Nanobody design against a bacterial SGNH/GDSL hydrolase

The target was a bacterial protein of the SGNH/GDSL hydrolase family, possibly a single domain of it. The site considered spanned strands, neighboring loops and helical residues. All structures and binding effects here were inferred by computation, not observed.

Target sequence: DLIILQGTDDDWLHGYWAGVPIGTDKTDTKTFYGAFCSAIEVIRKNNPDSKILVMTATRQCPMSGTTIRRKDTDKNKLGLTLEDYVNAQIRACSELDVPVFDAYHTDYFKPYNPAFRKASMEDGLHPNEKGHEVIMY

Starting nanobody: QVQLQESGGGLVQAGGSLRLSCAASGSVSSIDFMGWYRQAPGKQREFVAISVYDFVMLAGSVKGRFTISRDNAKNTVYLQMNSLEPEDTAVYYCNVNVRARNYWGQGTQVTVSA

Structure prediction before any mutation:
Amino acid sequence: DLIILQGTDDDWLHGYWAGVPIGTDKTDTKTFYGAFCSAIEVIRKNNPDSKILVMTATRQCPMSGTTIRRKDTDKNKLGLTLEDYVNAQIRACSELDVPVFDAYHTDYFKPYNPAFRKASMEDGLHPNEKGHEVIMY
Amino acid sequence: QVQLQESGGGLVQAGGSLRLSCAASGSVSSIDFMGWYRQAPGKQREFVAISVYDFVMLAGSVKGRFTISRDNAKNTVYLQMNSLEPEDTAVYYCNVNVRARNYWGQGTQVTVSA
């Protein structure tokens, strides 16, 4: 059995862009790093026969009509971008020996490309039916 | 140490088909996933397909035209490429993850002529 853990923008944007501090200590569950590591350990304990794949958050530039509402390169109030959280996911997976597919840096999802948006997404954030199902659980 | 041997590339006319293969050898007792990426000249490497046990995923631009499959007994992944277009021209790289570590092939050229 396979469990896929998909990264999102929730910690980057938490509390109206305040953001969750990233941290470096896998036991500090008040930080993104610790919370993510703890979630992995809980999944392993509850599902000992399952394999885990982490997929990082993807690039994003959500739209309102033709206007970009935000970009994944924008900084939250802690001065952090979505990429910083992606890099933290990758670091955590390395520490926990969990396979990770880096959907951010591989440009799996291309919201800044107009042709990709028209063919695969409409809101700059989520794939439509023609896009690949990036949000799987 | 993991070694990757890609094959199956070449020159094909638009509308044609090619099948890429990548055999993993060496310390491959625990392959986590296998996949394909590609890089056209002057562009960044982009995702094409991944196979994780029974789960497969393809990039939207190739869905419906390409298929990924594995032969686990041979530690080999395949990419069947149909209805090829000139925009598919690129060096195709095999990617294999073993014990949470990524390994990359040297690449095989695919050229699709109009």

Numbering runs sequentially along each chain, not by an antibody scheme. Substitutions always refer to the binder.

Round 1. Phe33Met/Met57Thr/Ala100Trp changed one residue in each CDR of the starting design, which had no reliable pose and thus no assignable contacts. Predicted binding was diminished. The mutant could not be placed reliably either, leaving the loss unexplained.

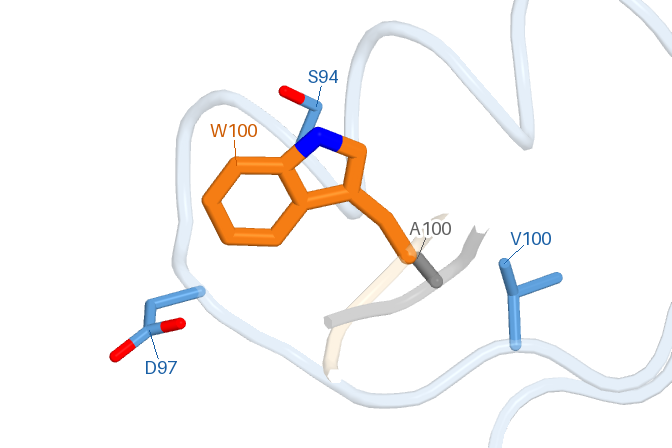
Ala100Trp near target Ser94, Asp97 and Val100, with the old binder overlaid on the new pose (old side chain gray, new orange, target residues blue). Here and below, any dashes link polar atoms that lie close in one sampled model; some don't hold up in repeat predictions, and the text doesn't count them.

Round 2. Tyr53Ala/Met57Phe/Leu58Asn altered three CDR2 residues of the starting design, none with known partners. Modelled recognition deteriorated. Docking remained uncertain, so no structural cause could be given.

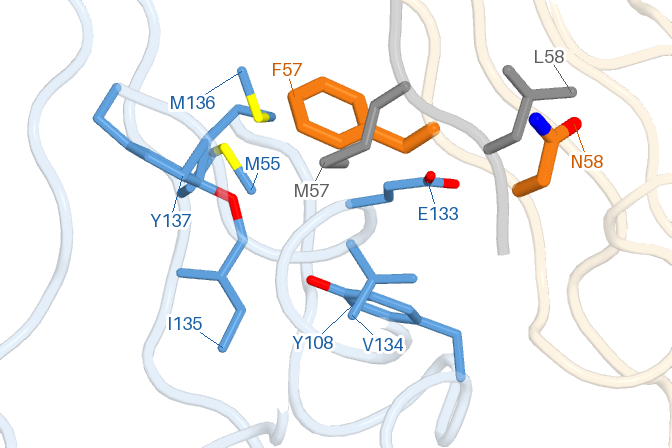
Met57Phe/Leu58Asn near target Met55, Tyr108 and Glu133 to Tyr137.

Round 3. Asp32Ser/Tyr53Leu/Leu58Ile removed a CDR1 charge and a CDR2 ring and reshaped a leucine, again without known contacts. The computed effect on binding was unfavorable, and no dependable pose emerged to explain it.

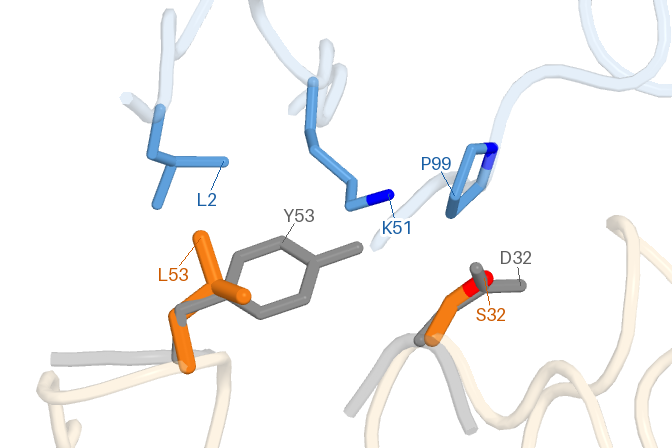
Asp32Ser/Tyr53Leu near target Leu2, Lys51 and Pro99.

Round 4. Leu58Phe put a ring at a CDR2 position with no established partner. Predicted binding was roughly preserved. The ring only grazed target Tyr108, apparently too little to matter, and was not kept.

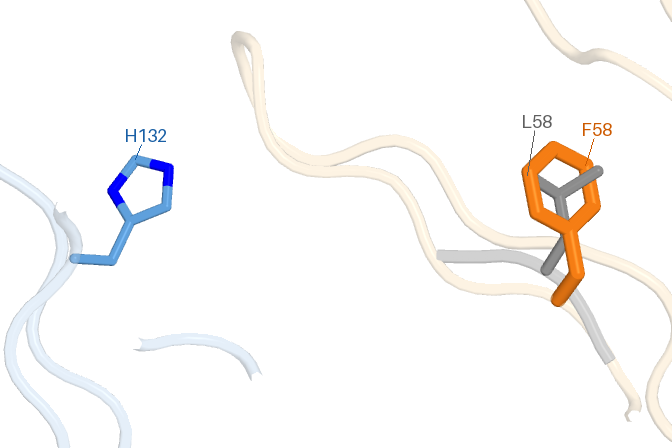
Leu58Phe near target His132.

Round 5. Val52Ile lengthened another unplaced CDR2 side chain by one carbon. Modelled recognition continued essentially unaltered. The pose was still unresolved, and the starting design remained the best design so far.

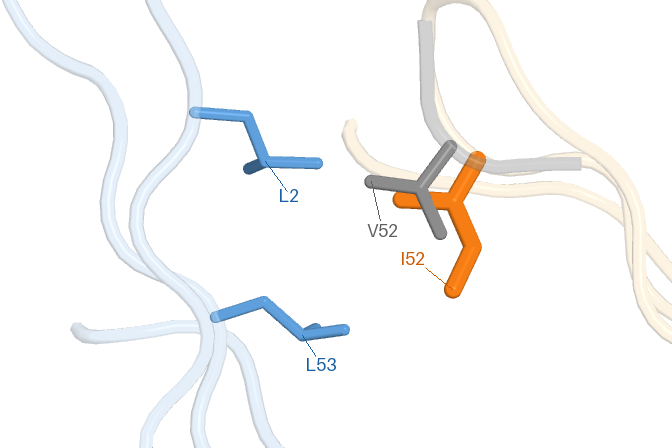
Val52Ile near target Leu2 and Leu53.

Round 6. Asp54Glu extended an acidic CDR2 side chain that had no assignable contact. The computed effect on binding was strongly favorable. The binder now had a credible pose, with Glu54 forming a salt bridge to target Lys51. The extra methylene plausibly brought the carboxylate within reach of the lysine, and the substitution was carried forward.

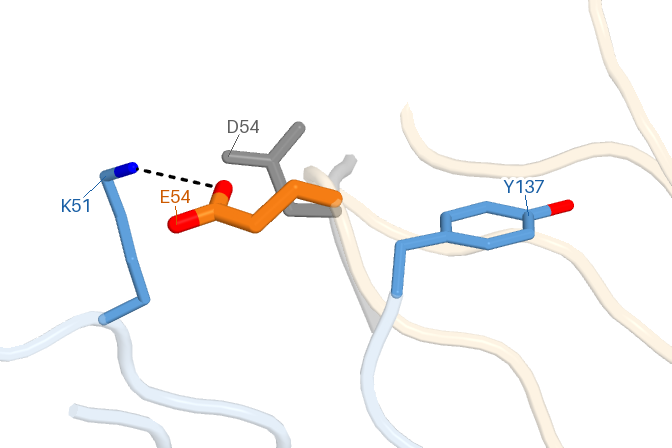
Asp54Glu near target Lys51 and Tyr137, with the old binder overlaid on the new pose.

Round 7. Met57Leu/Leu58Ile/Asn97Gln spanned CDR2 and CDR3. Met57 had rested against target Met55, Tyr108 and Val134; Leu58 had met target Ile135 and shared a backbone hydrogen bond with Glu133; Asn97 had brushed target Val100. Predicted binding was enhanced, and all three were kept. Gln97 packed against target Val100 and hydrogen-bonded to its backbone, while binder Tyr37 gained target Phe101. Leu57 only skimmed target Leu2, Ile4 and Leu53, and Ile58 had no lasting contact. Glutamine's longer reach may have outweighed those losses, though it was not tested alone.

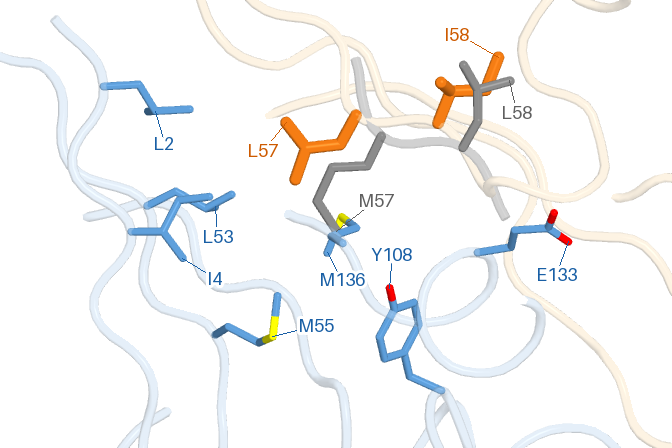
Met57Leu/Leu58Ile near target Leu2, Ile4, Leu53, Met55, Tyr108 and Glu133.

Round 8. Leu57Ile/Arg99Lys/Asn102Leu replaced that lightly engaged leucine, an arginine salt-bridged to target Asp97, and an asparagine grazing target Asp102. Modelled recognition deteriorated, and the set was dropped. Ile57 met target Tyr108 and Val134 and Leu102 brushed Thr106, but Lys99 held no steady contact. Binder Phe33 and Gln97 also lost their packing against target Val100. Lysine, shorter and lacking arginine's broad guanidinium group, may have been unable to sustain the bridge.

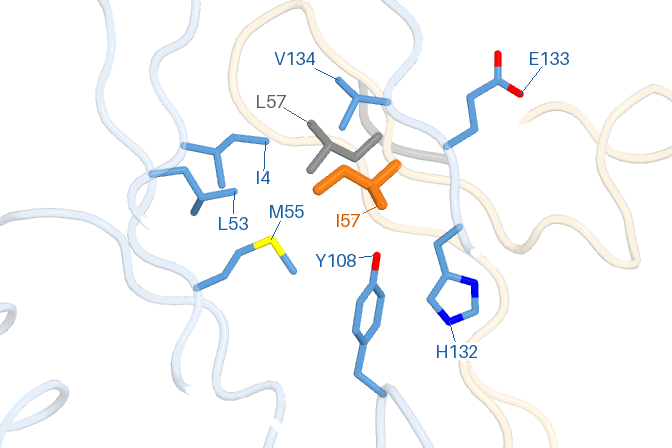
Leu57Ile near target Met55, Tyr108, His132 and Val134.

Round 9. Phe33Tyr/Val52Ala/Tyr53Trp involved three packing residues. Phe33 had contacted target Val100 and Phe101, and Val52 target Leu53. Tyr53 had lain against target Leu2, Lys51, Ile52 and Pro99, hydrogen-bonding to the Ile52 backbone. The computed effect on binding was favorable, making this the best design so far. In a shifted pose, Tyr33 added target Leu53 and a hydrogen bond to the Val100 backbone. Trp53 kept its predecessor's partners except Ile52. Ala52 made only light contact, perhaps leaving room for binder Phe55, which gained target Ile4, Leu53 and Met55. The individual contributions could not be separated.

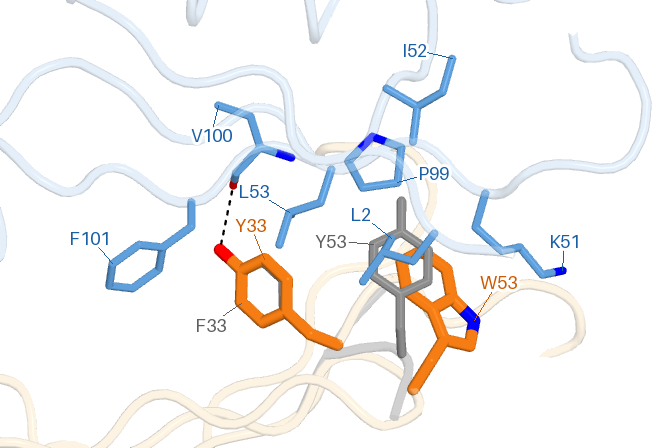
Phe33Tyr/Tyr53Trp near target Leu2, Lys51 to Leu53 and Pro99 to Phe101, with the old binder overlaid on the new pose.

Round 10. Tyr33Val/Ile50Val/Phe55Ile shrank three side chains. Tyr33 had held the contacts just described, Ile50 had touched target Phe101, and Phe55 had covered target Leu2, Ile4, Leu53, Met55 and His132. Predicted binding was greatly diminished. The pose moved, and although Val50 retained its partner, Val33 lost the hydrogen bond and Ile55 reached only Leu2 and Ile4. Short branched side chains probably could not cover the surface the rings had.

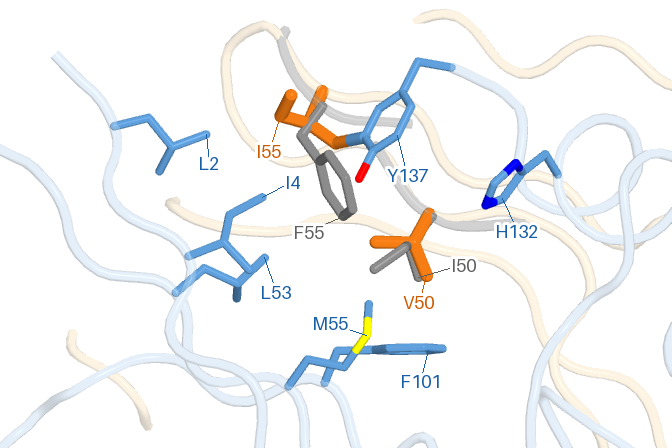
Ile50Val/Phe55Ile near target Leu2, Ile4, Leu53, Met55, Phe101 and His132.

Round 11. Val28Thr/Ala52Val/Val98Ile changed two residues without steady contacts, plus the alanine that grazed target Leu2 and Leu53. Modelled recognition deteriorated. Thr28 and Ile98 stayed unengaged and Val52 brushed target Leu53, but the pose shifted: binder Tyr33 and Phe55 both lost Leu53, and Phe55 also lost Ile4. This suggested, without proving, that bulk at position 52 hindered the rings.

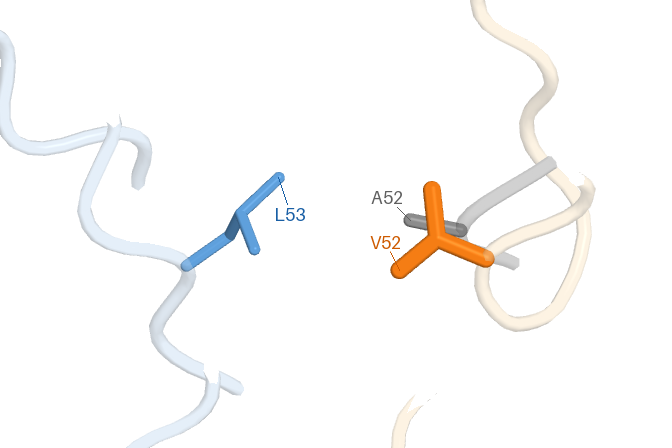
Ala52Val near target Leu53.

Round 12. Ala100Leu enlarged a CDR3 residue that had lightly touched target Cys93, Ser94 and Val98. The computed effect on binding was strongly unfavorable. Leu100 packed against target Ser94, Asp97, Val98 and Pro99, yet binder Tyr33 lost its hydrogen bond and its packing with target Leu53 and Val100. The larger side chain seemed to gain local contact at the expense of a more valuable one.

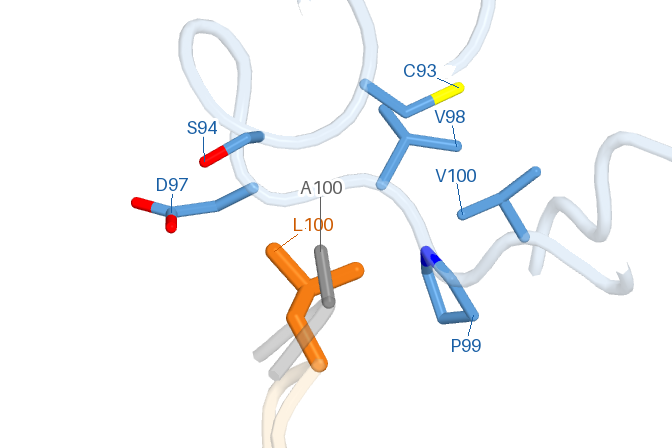
Ala100Leu near target Cys93, Ser94 and Asp97 to Val100.

Round 13. Tyr33His/Trp53Tyr/Leu57His replaced the hydrogen-bonding tyrosine, the tryptophan on target Leu2, Lys51 and Pro99, and the leucine now lying against target Phe101 and Tyr108. Predicted binding was sharply diminished. Tyr53 kept the same partners, while His33 kept the hydrogen bond without the packing. His57 hydrogen-bonded to target Tyr108 but left Phe101, and binder Phe55 lost target Leu2 and His132. Polar rings apparently could not make up for the lost hydrophobic contact.

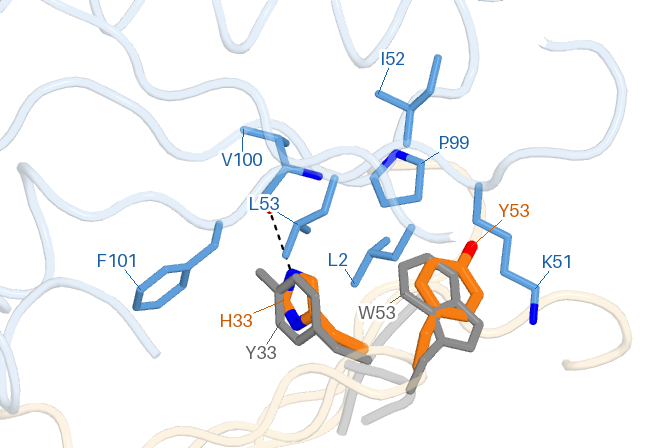
Tyr33His/Trp53Tyr near target Leu2, Lys51, Leu53 and Pro99 to Phe101.

Round 14. Tyr33Phe/Leu57Ile/Arg99Ile removed the hydroxyl from the ring bonded to target Val100, reshaped the leucine on target Phe101 and Tyr108, and replaced the arginine paired with target Asp97. Modelled recognition deteriorated severely. In an altered pose, Phe33 still packed well but made no hydrogen bond, Ile57 traded target Phe101 for His132, and Ile99 met only target Ser94. New polar contacts from the framework evidently did not compensate, though no single substitution could be blamed.

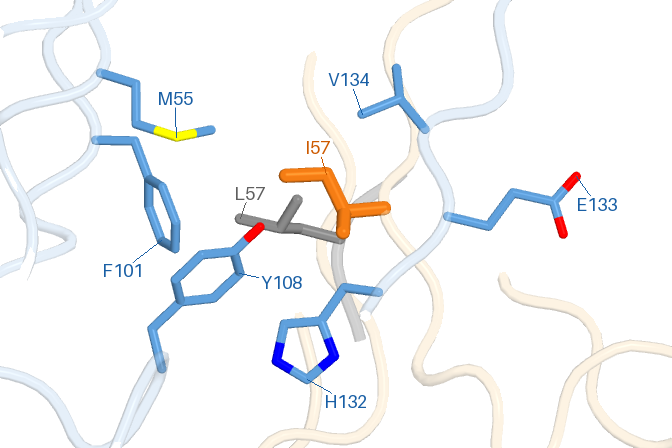
Leu57Ile near target Met55, Phe101, Tyr108 and His132.

Round 15. Leu57Ile alone changed the residue contacting target Phe101 and Tyr108. The computed effect on binding was unfavorable. Ile57 exchanged Phe101 for Val134 as the pose moved, and binder Phe55 lost target Met55 and His132, despite a new salt bridge from binder Lys63 to target Glu133. Branching nearer the backbone probably fitted less well, which may also have contributed in rounds 8 and 14.

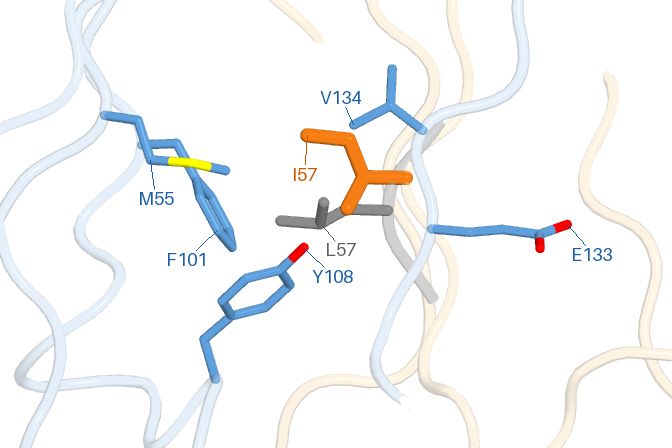
Leu57Ile near target Met55, Phe101, Tyr108 and Val134.

Round 16. Asp32Gln/Phe55Trp/Gln97Asn changed the aspartate against target Pro99, the phenylalanine spread across the target's strands, and the glutamine bonded to target Val100. Predicted binding was greatly diminished. The binder shifted, and Gln32 gained a hydrogen bond to the target Val100 backbone while Tyr33 and Asn97 lost theirs. Trp55 reached only target Leu2 and Met136. The indole may have been too large and the asparagine too short.

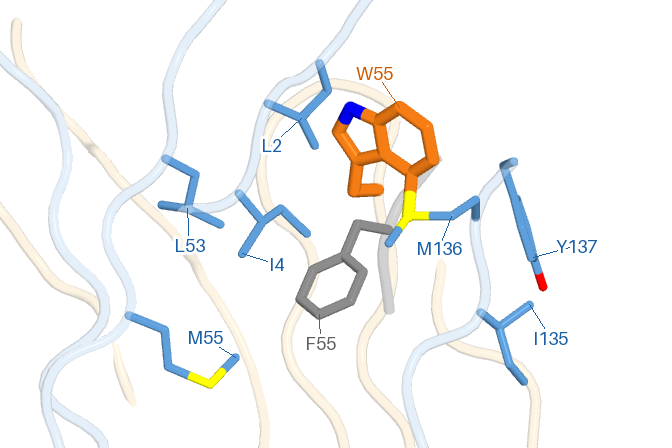
Phe55Trp near target Leu2, Ile4, Leu53, Met55 and Met136.

Round 17. Asp32Leu/Ile50Tyr/Arg99Tyr replaced residues contacting target Pro99, Phe101 and Asp97, respectively. Modelled recognition deteriorated severely. No trustworthy pose remained, so crowding by Tyr50 and removal of the salt bridge were only possible causes.

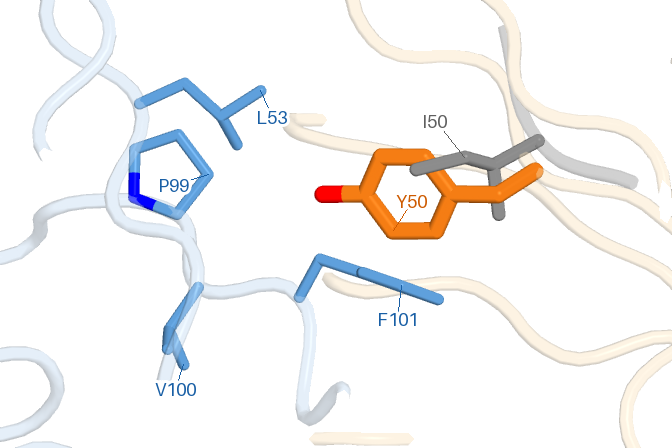
Ile50Tyr near target Leu53 and Pro99 to Phe101.

The best design overall came from round 9 and carried Phe33Tyr/Val52Ala/Tyr53Trp/Asp54Glu/Met57Leu/Leu58Ile/Asn97Gln. Its predicted binding was far better than the starting design's, with moderate confidence in the interface.

Final nanobody: QVQLQESGGGLVQAGGSLRLSCAASGSVSSIDYMGWYRQAPGKQREFVAISAWEFVLIAGSVKGRFTISRDNAKNTVYLQMNSLEPEDTAVYYCNVQVRARNYWGQGTQVTVSA

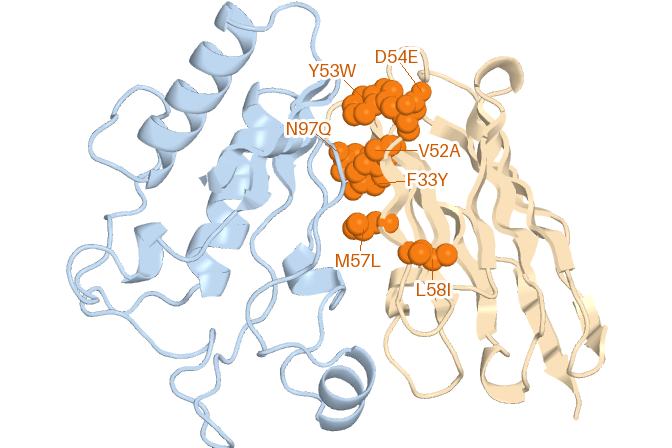
The final complex, with the target pale blue, the binder pale orange and side chains that differ from the start as orange spheres.

For this target, the predictions favored hydrophobic coverage with a few well-placed polar groups. Binder Phe55 covered the strand residues Leu2, Ile4, Leu53 and Met55, and Trp53 lay against target Leu2, Lys51 and Pro99. Binder Phe47, Ile50 and Leu57 gathered around target Phe101, with leucine preferred to isoleucine at 57. Tyr33 supplied both packing and a hydrogen bond to the target Val100 backbone, which Gln97 also bonded. At the edge, binder Arg99 paired with target Asp97, and Arg101 hydrogen-bonded to target Ser94. Glutamate was strongly favored over aspartate at 54, although its salt bridge was not among the final contacts.

The predictions argued against enlarging binder Ala100 to leucine and, less certainly because the substitutions came in groups, against enlarging Ala52, resizing Phe55, shortening Gln97, or replacing Tyr33 or Arg99. New contacts generally failed to pay when they came with a loosened hold by binder Tyr33 or Phe55.